# Mutating a nanobody against a Spirulina CheW-like protein

The target is a CheW-like domain-containing protein from Spirulina, possibly just one domain of it: MDRDRSSTLQAHQIVCLADPQARLYAEVIQVMPQRQTCWVRPTLLVVADQVYNLDHCPDIIWPIAGFRPALDTEVIPLLGNTAASPLGCQYLRQFLHRLT

The starting nanobody, numbered sequentially like the target, is: EVQLVESGGGVVQPGGSLRLSCVASRITEDILVAAWYRQTPGNQRDWLATIMRNGNTYYADSVKGRFTVSRDNAKNTVYLQMNSLRPEDTALYYCRDEIGGYWGQGTLVTVSS

A model of the two together, with the target as the first chain:
């Protein structure tokens, strides 16, 4: 029973969306299961050894199927290593483009 | 910011059809996730359909089987084909870029006998 709950996305949860080159961490704002999508707020993008802060990037509505839950303990160590870059949102868009 | 322009609204009789278009004016960026919504006065905007750049589609139960969303990626254009229209489909129809939540201006559809 506990595994079924760990696979269900909930508001305020941090989730991860990844491909072989990058990982996106985002906060779930709202799950819309009948639309098969969720509203998420991008938090961090990890590309190779670089961690980009995304708190200035717009929220996105994206299909649920790509996300896995992430623990706060996975994310918190990354916050101390963030690169100050205006290019974070551009890299986020390139990442999302590869997944579509 | 993405600028979206809807067109194709008009007046039709019940049982009729219309095709709406949504064009992104910034041709250098693809619309990755697009959706159609509609709104009647005094109500929230209702989600109708979503389409991904790869062609995957999702529909609200209220329009499934009657409405079809599609896209032409070369033209960066998203379409909504509306068939078997009913008076309750009368609304202002919006497209939305779900990356950032940017709305078009809306196009009015009126279905009246």
């Amino acid at each position: 029973m506990d595994r079924d709950r760990s696979s269900t996305l909930q508001a305020h949860q941090i989730v991860c969306l990844a491909d072989p080159q990058a990982r996106l961490y985002a906060e779930v704002i709202q799950v819309m299961p009948q639309r098969q999508t969720c509203w998420v707020r991008p938090t961090l993008l990890v590309v190779a050894d670089q961690v980009y802060n995304l708190d200035h990037c717009p929220d996105i509505i994206w299909p649920i199927a790509g996300f896995r839950p992430a623990l706060d303990t996975e994310v918190i160590p990354l916050l101390g290593n963030t690169a100050a870059s205006p290019l974070g949102c551009q890299y986020l868009r390139q990442f999302l483009h590869r997944l579509t | 910011e993405v600028q979206l322009v809807e067109s194709g609204g008009g007046v039709v009789q019940p049982g009729g059809s219309l095709r709406l278009s949504c064009v992104a004016s910034r041709i250098t960026e693809d619309i990755l996730v697009a959706a159609w919504y509609r709104q009647t006065p005094g109500n929230q905007r209702d989600w109708l359909a979503t389409i991904m750049r790869n062609g995957n589609t999702y529909y609200a139960d209220s329009v499934k089987g009657r409405f079809t969303v599609s896209r032409d990626n070369a033209k960066n254009t998203v379409y909504l084909q509306m068939n078997s229209l009913r008076p309750e489909d009368t609304a202002l129809y919006y497209c939305r870029d779900e990356i950032g939540g940017y709305w078009g201006q809306g196009t009015l559809v009126t279905v009246s006998s």

Every structure and binding outcome here comes from computation, and nothing has been measured.

## Trial 1: E29Y, E98R and I99V

The binder's Glu29 forms a salt bridge with target Arg93. In CDR3, Glu98 pairs backbones with target Ile61, and Ile99 rests against target Ile60 and Trp62. What happens when both acids go and Ile99 shrinks?

Prediction: Affinity is expected to drop sharply, and no reliable pose emerges. Removing negative charge near the target's arginines may hurt, but the mutations cannot be judged separately.

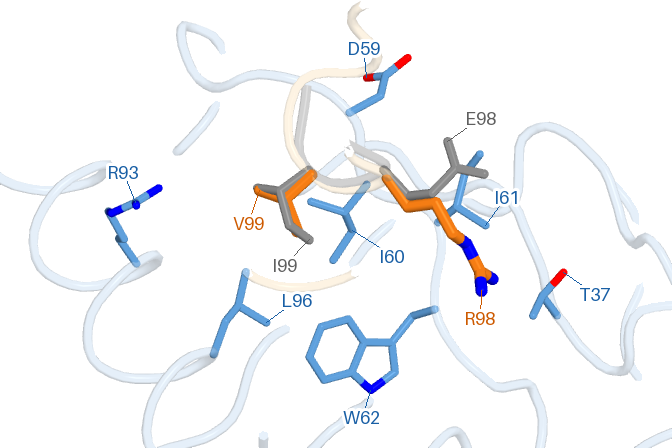
I99V and E98R near target Ile60, Ile61 and Trp62, with old side chains gray, new ones orange and target residues blue. Here and below, any dashes link polar atoms that lie close in one sampled model; only those that persist from model to model count as bonds in the text.

## Trial 2: T50Q, N56K and I99V

The binder's Thr50 and Asn56, both in CDR2, have no lasting contact with the target, while Ile99 touches target Ile60 and Trp62. How does this combination fare?

Prediction: It scores far above the start and becomes the parent. Gln50 grazes target Arg35 and Thr37, Lys56 stays unengaged, and Val99 keeps Trp62 but leaves Ile60. Binder Gly100 loses its backbone bond to target Asp59. Glutamine's longer reach may help, though these contacts hardly explain such a gain.

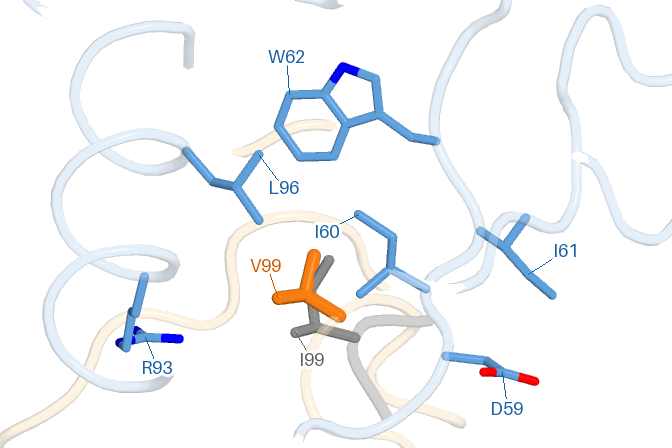
I99V beside target Ile60, Ile61 and Trp62.

## Trial 3: E29Y, L32I and R53Y

Binder Glu29 pairs with target Arg93, Leu32 lies against target Arg93, Leu96 and His97, and Arg53 hydrogen-bonds to target His97 and Thr100. What comes of two tyrosines and a rebranched side chain?

Prediction: The trio is expected to enhance affinity and is carried forward. Tyr29 hydrogen-bonds to Arg93 and leans on it, Ile32 adds target Trp62 to leucine's contacts, and Tyr53 rests on His97. Binder Met52 also reaches Thr100. Better packing may outweigh the lost polar bonds. With E29Y and I99V both now accepted, E98R becomes the main suspect in trial 1.

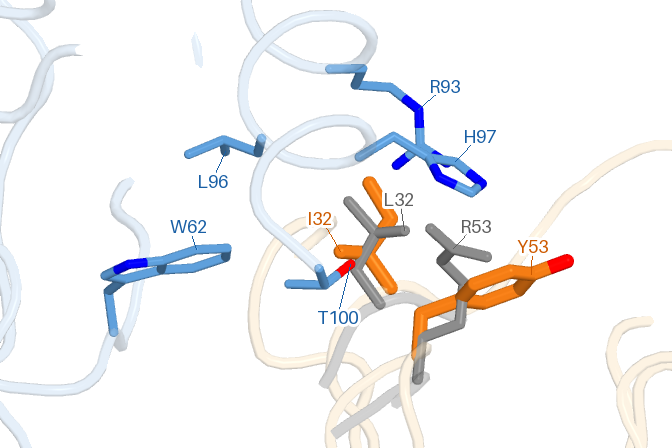
L32I and R53Y among target Trp62, Arg93, Leu96, His97 and Thr100.

## Trial 4: I32R, D97Y and E98W

Binder Ile32 nestles among target Trp62, Arg93, Leu96 and His97. Binder Asp97 only brushes Arg93, and Glu98 runs alongside target Ile61. How do larger residues do here?

Prediction: The variant ranks far lower, with no dependable pose. Arg32 would bring positive charge to a greasy patch beside Arg93 just as two acids vanish, so repulsion and crowding are both plausible.

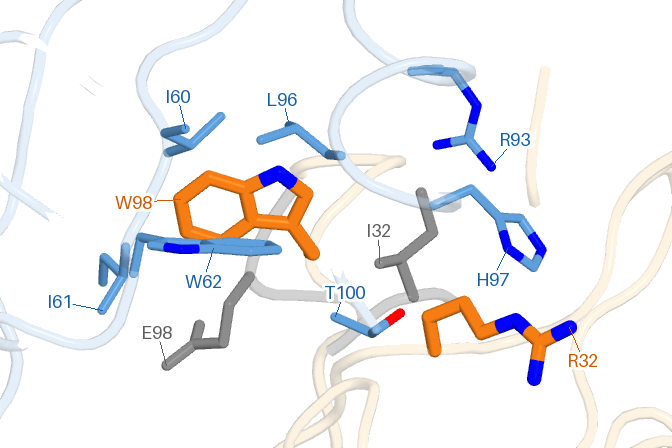
E98W and I32R laid onto the parent's pose, near target Ile61, Trp62 and Arg93.

## Trial 5: G100W

The binder's Gly100 makes only glancing contact with target Pro58. What if the smallest residue becomes the largest?

Prediction: This mutation is predicted to be very harmful, and the complex cannot be placed with confidence. There may be no room for the ring, or CDR3 may need a backbone shape that glycine adopts more easily.

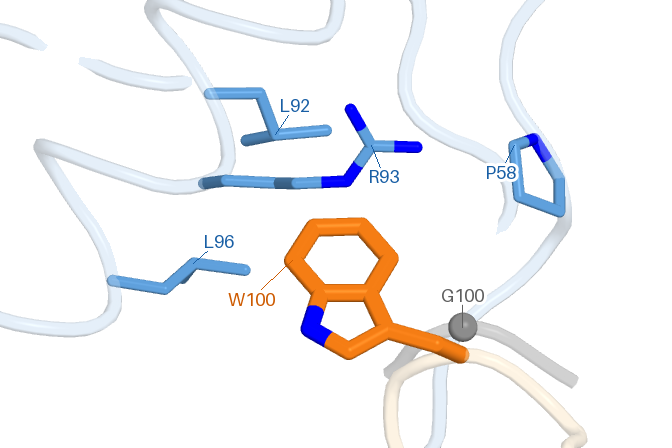
G100W near target Pro58, Leu92, Arg93 and Leu96.

## Trial 6: V33F

In CDR1, binder Val33 touches only target Trp62. What does an aromatic ring do in its place?

Prediction: V33F scores above the parent and is kept. Phe33 spreads across target Thr37, Ile61, Trp62 and Pro63, apparently covering a mostly nonpolar surface that valine could not span.

Its neighbors adjust too. Binder Gln50 now hydrogen-bonds to the side chain and backbone of target Arg35, and binder Tyr58 trades Pro63 for Arg35. Binder Asn54 gives up a backbone bond to target Thr100.

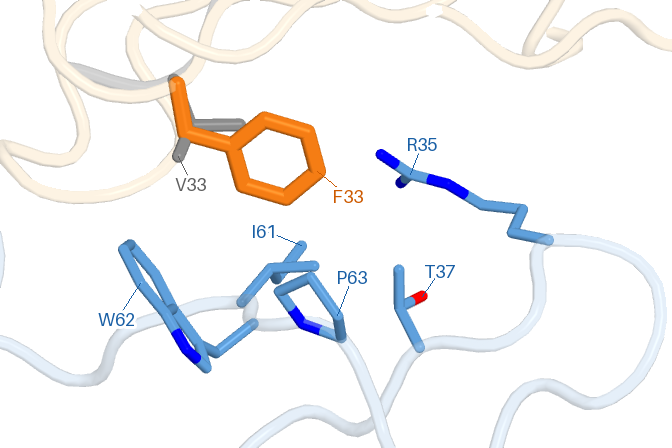
V33F with target Thr37, Ile61, Trp62 and Pro63.

## Trial 7: F33L

Binder Phe33 covers target Thr37, Ile61, Trp62 and Pro63. Can leucine do the same job?

Prediction: It ranks far below the parent. Leu33 holds only Ile61, binder Asn54 slips off target Thr100, and binder Tyr58 loses its hydrogen bond to target Gln36. The site seems to need a broad, flat ring as well as hydrophobicity.

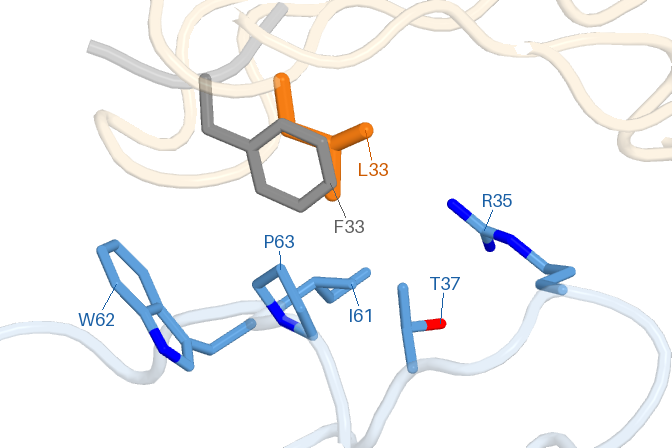
F33L facing target Thr37, Ile61, Trp62 and Pro63.

## Trial 8: D97Y

Binder Asp97 sits at the edge of contact with target Arg93. What does tyrosine do without the accompanying changes of trial 4?

Prediction: It is expected to reduce affinity greatly, and no trustworthy pose remains. The aspartate may offer useful charge near Arg93 or help shape CDR3, although its faint contact does not establish either. This mutation alone could account for trial 4.

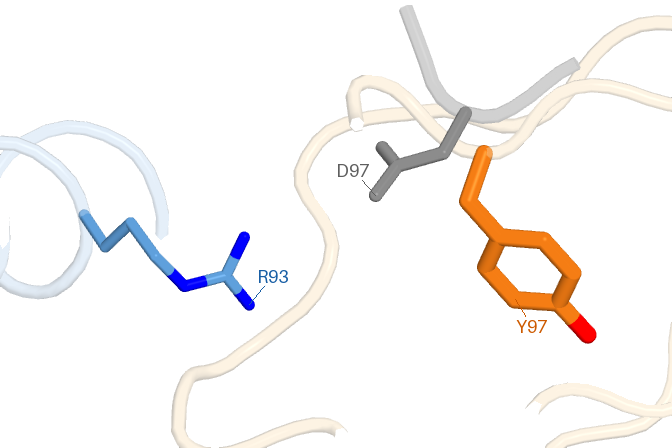
D97Y laid onto the parent's pose, beside target Arg93.

## Trial 9: I32M, F33R and Y53P

Binder Ile32 and Phe33 share target Trp62 and cover the surface around it, while Tyr53 rests on target His97. How do methionine, arginine and proline compare?

Prediction: They score far below the parent, without a convincing pose. Arginine puts charge where the phenyl ring lay, and proline constrains the CDR2 backbone. Either could be responsible, and methionine's effect is unknown.

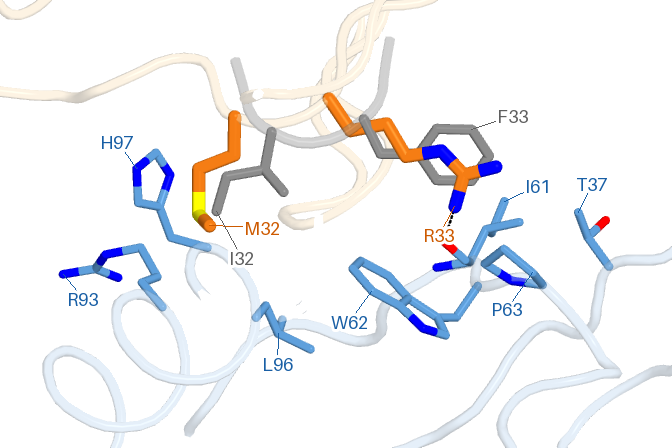
F33R and I32M near target Ile61, Trp62, Pro63 and Leu96.

## Trial 10: I32L, Q50T and E98D

Binder Ile32 touches target Trp62 and the Arg93 helix, and Gln50 hydrogen-bonds to target Arg35. In this parent, Glu98 forms a salt bridge with Arg35 besides pairing with Ile61. Do two reversions and a shorter acid matter?

Prediction: Together they are predicted to be very harmful. Asp98 preserves glutamate's contacts, but Leu32 misses Trp62 and Thr50 loses hold of the target. Binder Tyr58 also loses its Arg35 contact and its hydrogen bond to target Gln36. Weaker support around Arg35 and Trp62 is a likely cause.

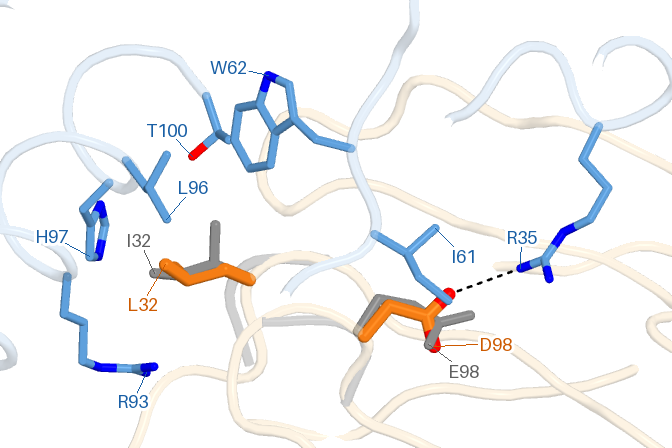
I32L and E98D with target Arg35, Ile61, Trp62 and Arg93.

## Trial 11: M52F, Y53L and D97W

Binder Met52 lies over target Trp62 and Pro63, Tyr53 meets target His97, and Asp97 skims target Arg93. What follows from making these positions more hydrophobic?

Prediction: Modelled affinity falls steeply, and the pose is uncertain. D97W resembles the unfavorable D97Y, which may be explanation enough. The CDR2 mutations cannot be assessed separately.

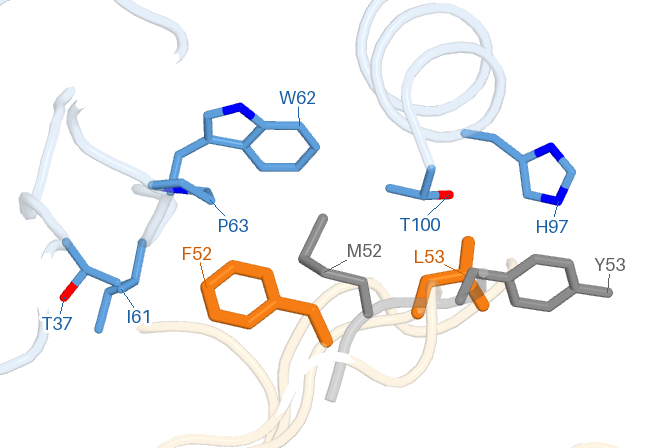
M52F and Y53L near target Trp62, Pro63 and His97.

## Trial 12: I32F, M52V and E98I

Binder Ile32 and Met52 both contact target Trp62, and Glu98 links target Arg35 and Ile61. What does this set of nonpolar replacements do?

Prediction: The design ranks far lower and has no settled pose. Isoleucine cannot form the Arg35 salt bridge, phenylalanine may crowd the helix, and valine has less reach than methionine. Any of these could contribute.

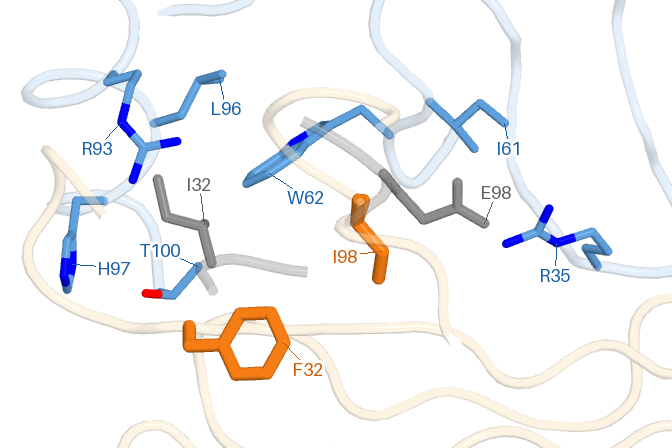
E98I and I32F laid onto the parent's pose, near target Arg35, Ile61, Trp62 and Leu96.

## Trial 13: Y29Q, E98F and V99I

Binder Tyr29 hydrogen-bonds to target Arg93, Glu98 engages target Arg35 and Ile61, and Val99 touches target Trp62 and Leu96. What if the ring at 29 goes, one appears at 98, and Ile99 returns?

Prediction: A large loss of affinity is expected, with no credible pose. Every variant lacking an acid at 98 has ended this way so far. That points to the charge, although other mutations always came along.

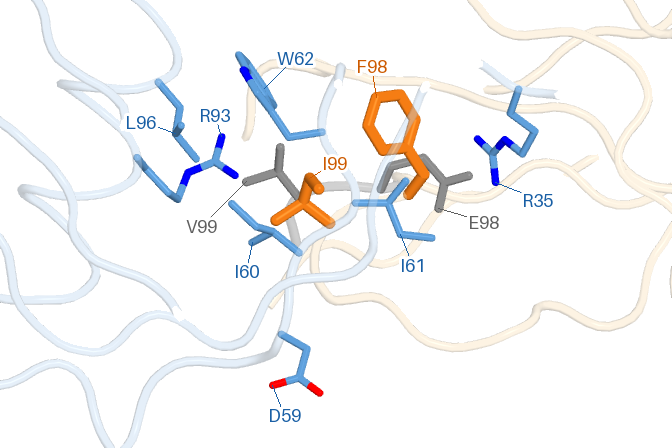
V99I and E98F laid onto the parent's pose, near target Arg35, Ile61, Trp62 and Leu96.

## Trial 14: M52V

Binder Met52 stretches across target Trp62 and Pro63. How does a short, branched side chain fare on its own?

Prediction: It scores far below the parent. Val52 retains Pro63 but loses Trp62, and binder Tyr53 moves from target His97 toward Trp62 and Pro63. Binder Asn54 and Tyr58 lose target Thr100 and Arg35, respectively. Methionine's length seems to both cover Trp62 and keep CDR2 seated.

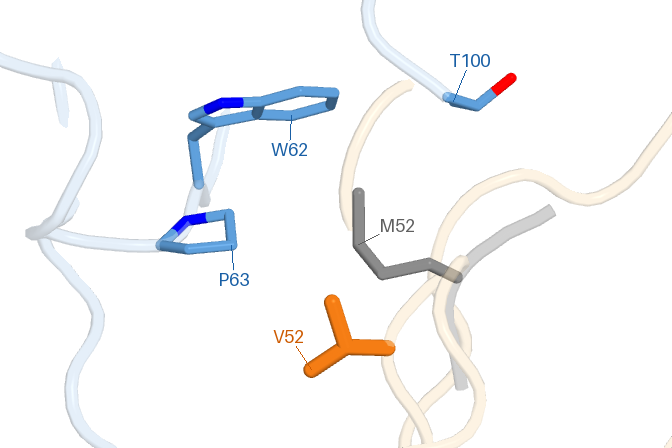
M52V beside target Trp62, Pro63 and Thr100.

## Trial 15: D30E, Y53F and V99A

Binder Asp30 hydrogen-bonds to target His97 and, through a backbone bond, to Arg93. Tyr53 also meets His97, while Val99 touches target Trp62 and Leu96. What is the effect of these modest chemical changes?

Prediction: The variant ranks lower, though less drastically than the earlier setbacks. Glu30 loses the His97 hydrogen bond, Ala99 loses Leu96, and Phe53 shifts to target Trp62, Pro63 and Thr100. Binder Phe33 and Met52 both leave Trp62, and Asn54 leaves Thr100. New bonds from binder Arg96 to target Asp59 and from binder Asp97 to Arg93 apparently fail to compensate.

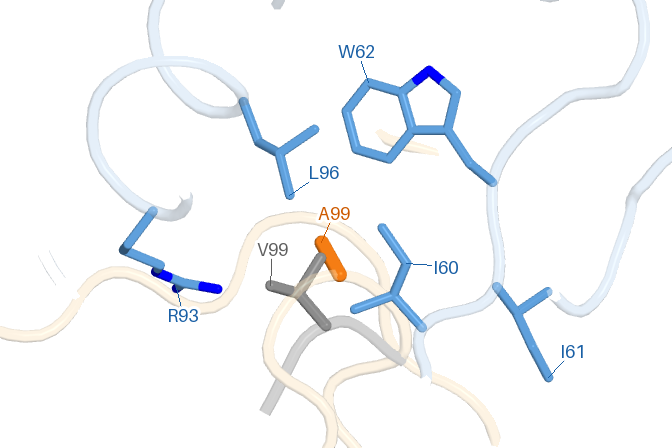
V99A near target Trp62, Arg93 and Leu96.

## Trial 16: D30A, F33M and V99F

Binder Asp30 bonds to target Arg93 and His97, Phe33 spans the patch around target Trp62, and Val99 sits against Trp62 and Leu96. What if the ring moves from 33 to 99 and Asp30 is trimmed?

Prediction: The set is predicted to be very harmful, leaving the pose unresolved. Alanine cannot make aspartate's side-chain hydrogen bond, methionine lacks a flat face, and Phe99 may be too bulky. Their shares of the loss are unknown.

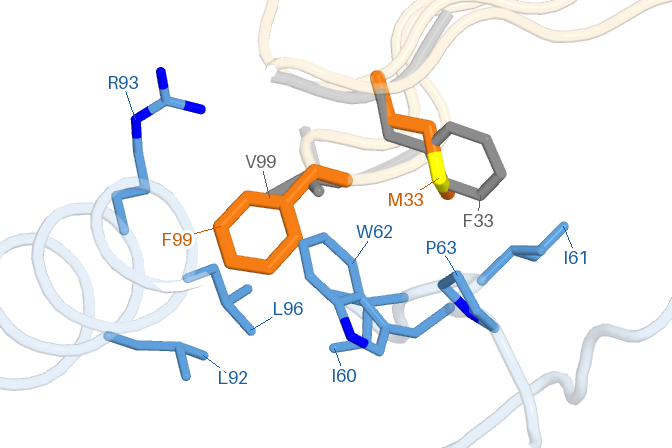
V99F and F33M laid onto the parent's pose, around target Ile61, Trp62, Pro63 and Leu96.

## Trial 17: N54L

Binder Asn54 rests against target Thr100. What happens with a nonpolar residue of similar size?

Prediction: N54L is expected to reduce affinity substantially. Leu54 still touches Thr100, so the contacts do not explain the result. Asparagine often suits tight turns and may support the shape of CDR2.

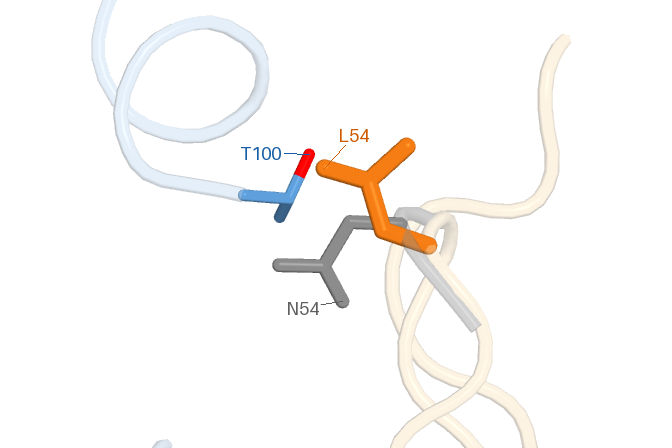
N54L next to target Thr100.

## Trial 18: F33L, Y58N and D97N

Binder Phe33 covers the Trp62 patch, Tyr58 lies along target Arg35 and hydrogen-bonds to Gln36, and Asp97 grazes target Arg93. How does leucine at 33 do alongside two asparagines?

Prediction: The combination scores far below the parent. Leu33 only skims target Ile61, Trp62 and Pro63, Asn58 bonds to the Arg35 backbone but leaves Gln36, and Asn97 has no lasting contact. F33L was already costly alone, so the asparagines' effects remain unclear.

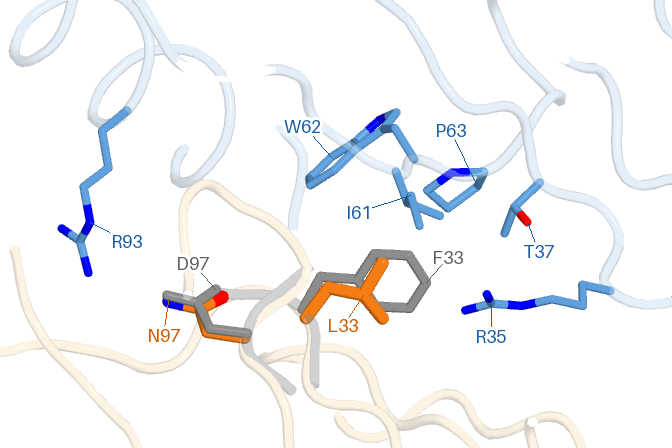
F33L and D97N with target Ile61, Trp62, Pro63 and Arg93.

## Trial 19: D30E, F33V and Y53K

Binder Asp30 and Tyr53 both contact target His97, and Phe33 reaches across target Thr37, Ile61, Trp62 and Pro63. What do a longer acid, the original valine and a lysine achieve?

Prediction: They rank far lower. Lys53 hydrogen-bonds to His97 and touches target Thr100, but Glu30 loses its His97 hydrogen bond and Val33 reaches only Trp62. Binder Gln50 and Tyr58 let go of target Arg35. This reverses the gains of trial 6, suggesting that Phe33 helps position those neighbors.

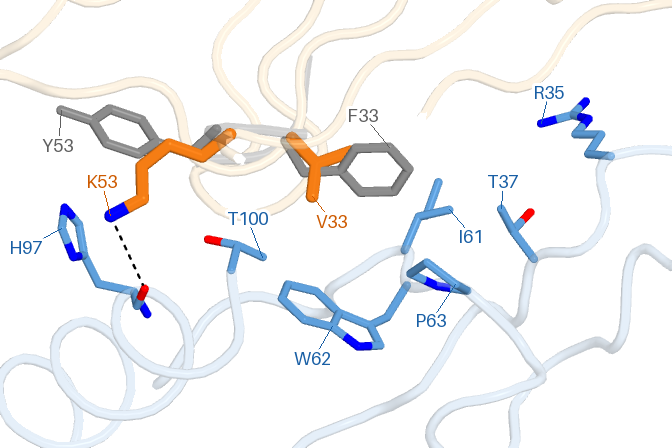
F33V and Y53K near target Arg35, Trp62, Pro63 and His97.

## The final design

The best design is the parent from trial 6, carrying E29Y, L32I, V33F, T50Q, R53Y, N56K and I99V. It ranks far above the start, and its interface is predicted with confidence.

Its sequence is: EVQLVESGGGVVQPGGSLRLSCVASRITYDIIFAAWYRQTPGNQRDWLAQIMYNGKTYYADSVKGRFTVSRDNAKNTVYLQMNSLRPEDTALYYCRDEVGGYWGQGTLVTVSS

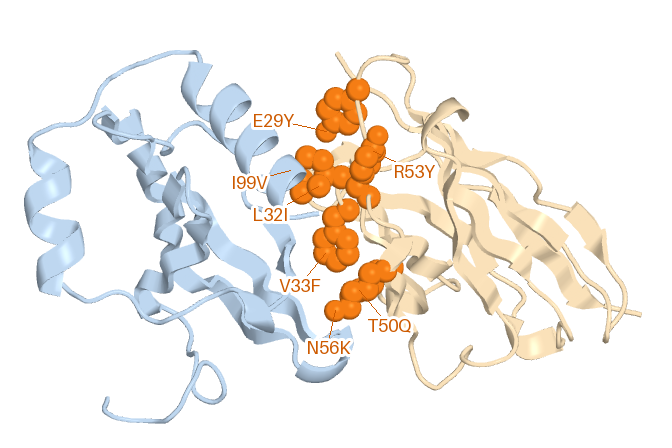
The whole final complex, with the target pale blue, the binder pale orange and side chains that differ from the start as orange spheres.

## What this target wants from a binder

The predictions favor close nonpolar packing around target Trp62. Single mutations support an aromatic ring at binder position 33 and methionine's long reach at 52. Ile32 and Val99 complete the cluster and extend it to target Leu96, though both were tested only in combinations.

Around that core, the models favor polar partners. Target Arg35 receives a salt bridge from binder Glu98, hydrogen bonds from Gln50 and Tyr37, and packing from Trp47 and Tyr58. Glu98 also pairs backbones with target Ile61. On the target's helix, binder Tyr29 and Asp30 engage Arg93, while Asp30 and Tyr53 meet His97.

The predictions argue against leucine or valine at binder position 33, valine at 52, leucine at 54, and bulky aromatics in place of Asp97 or Gly100, even though those two hardly touch the target. They also favor keeping an acid at 98, although that evidence comes entirely from combined mutations.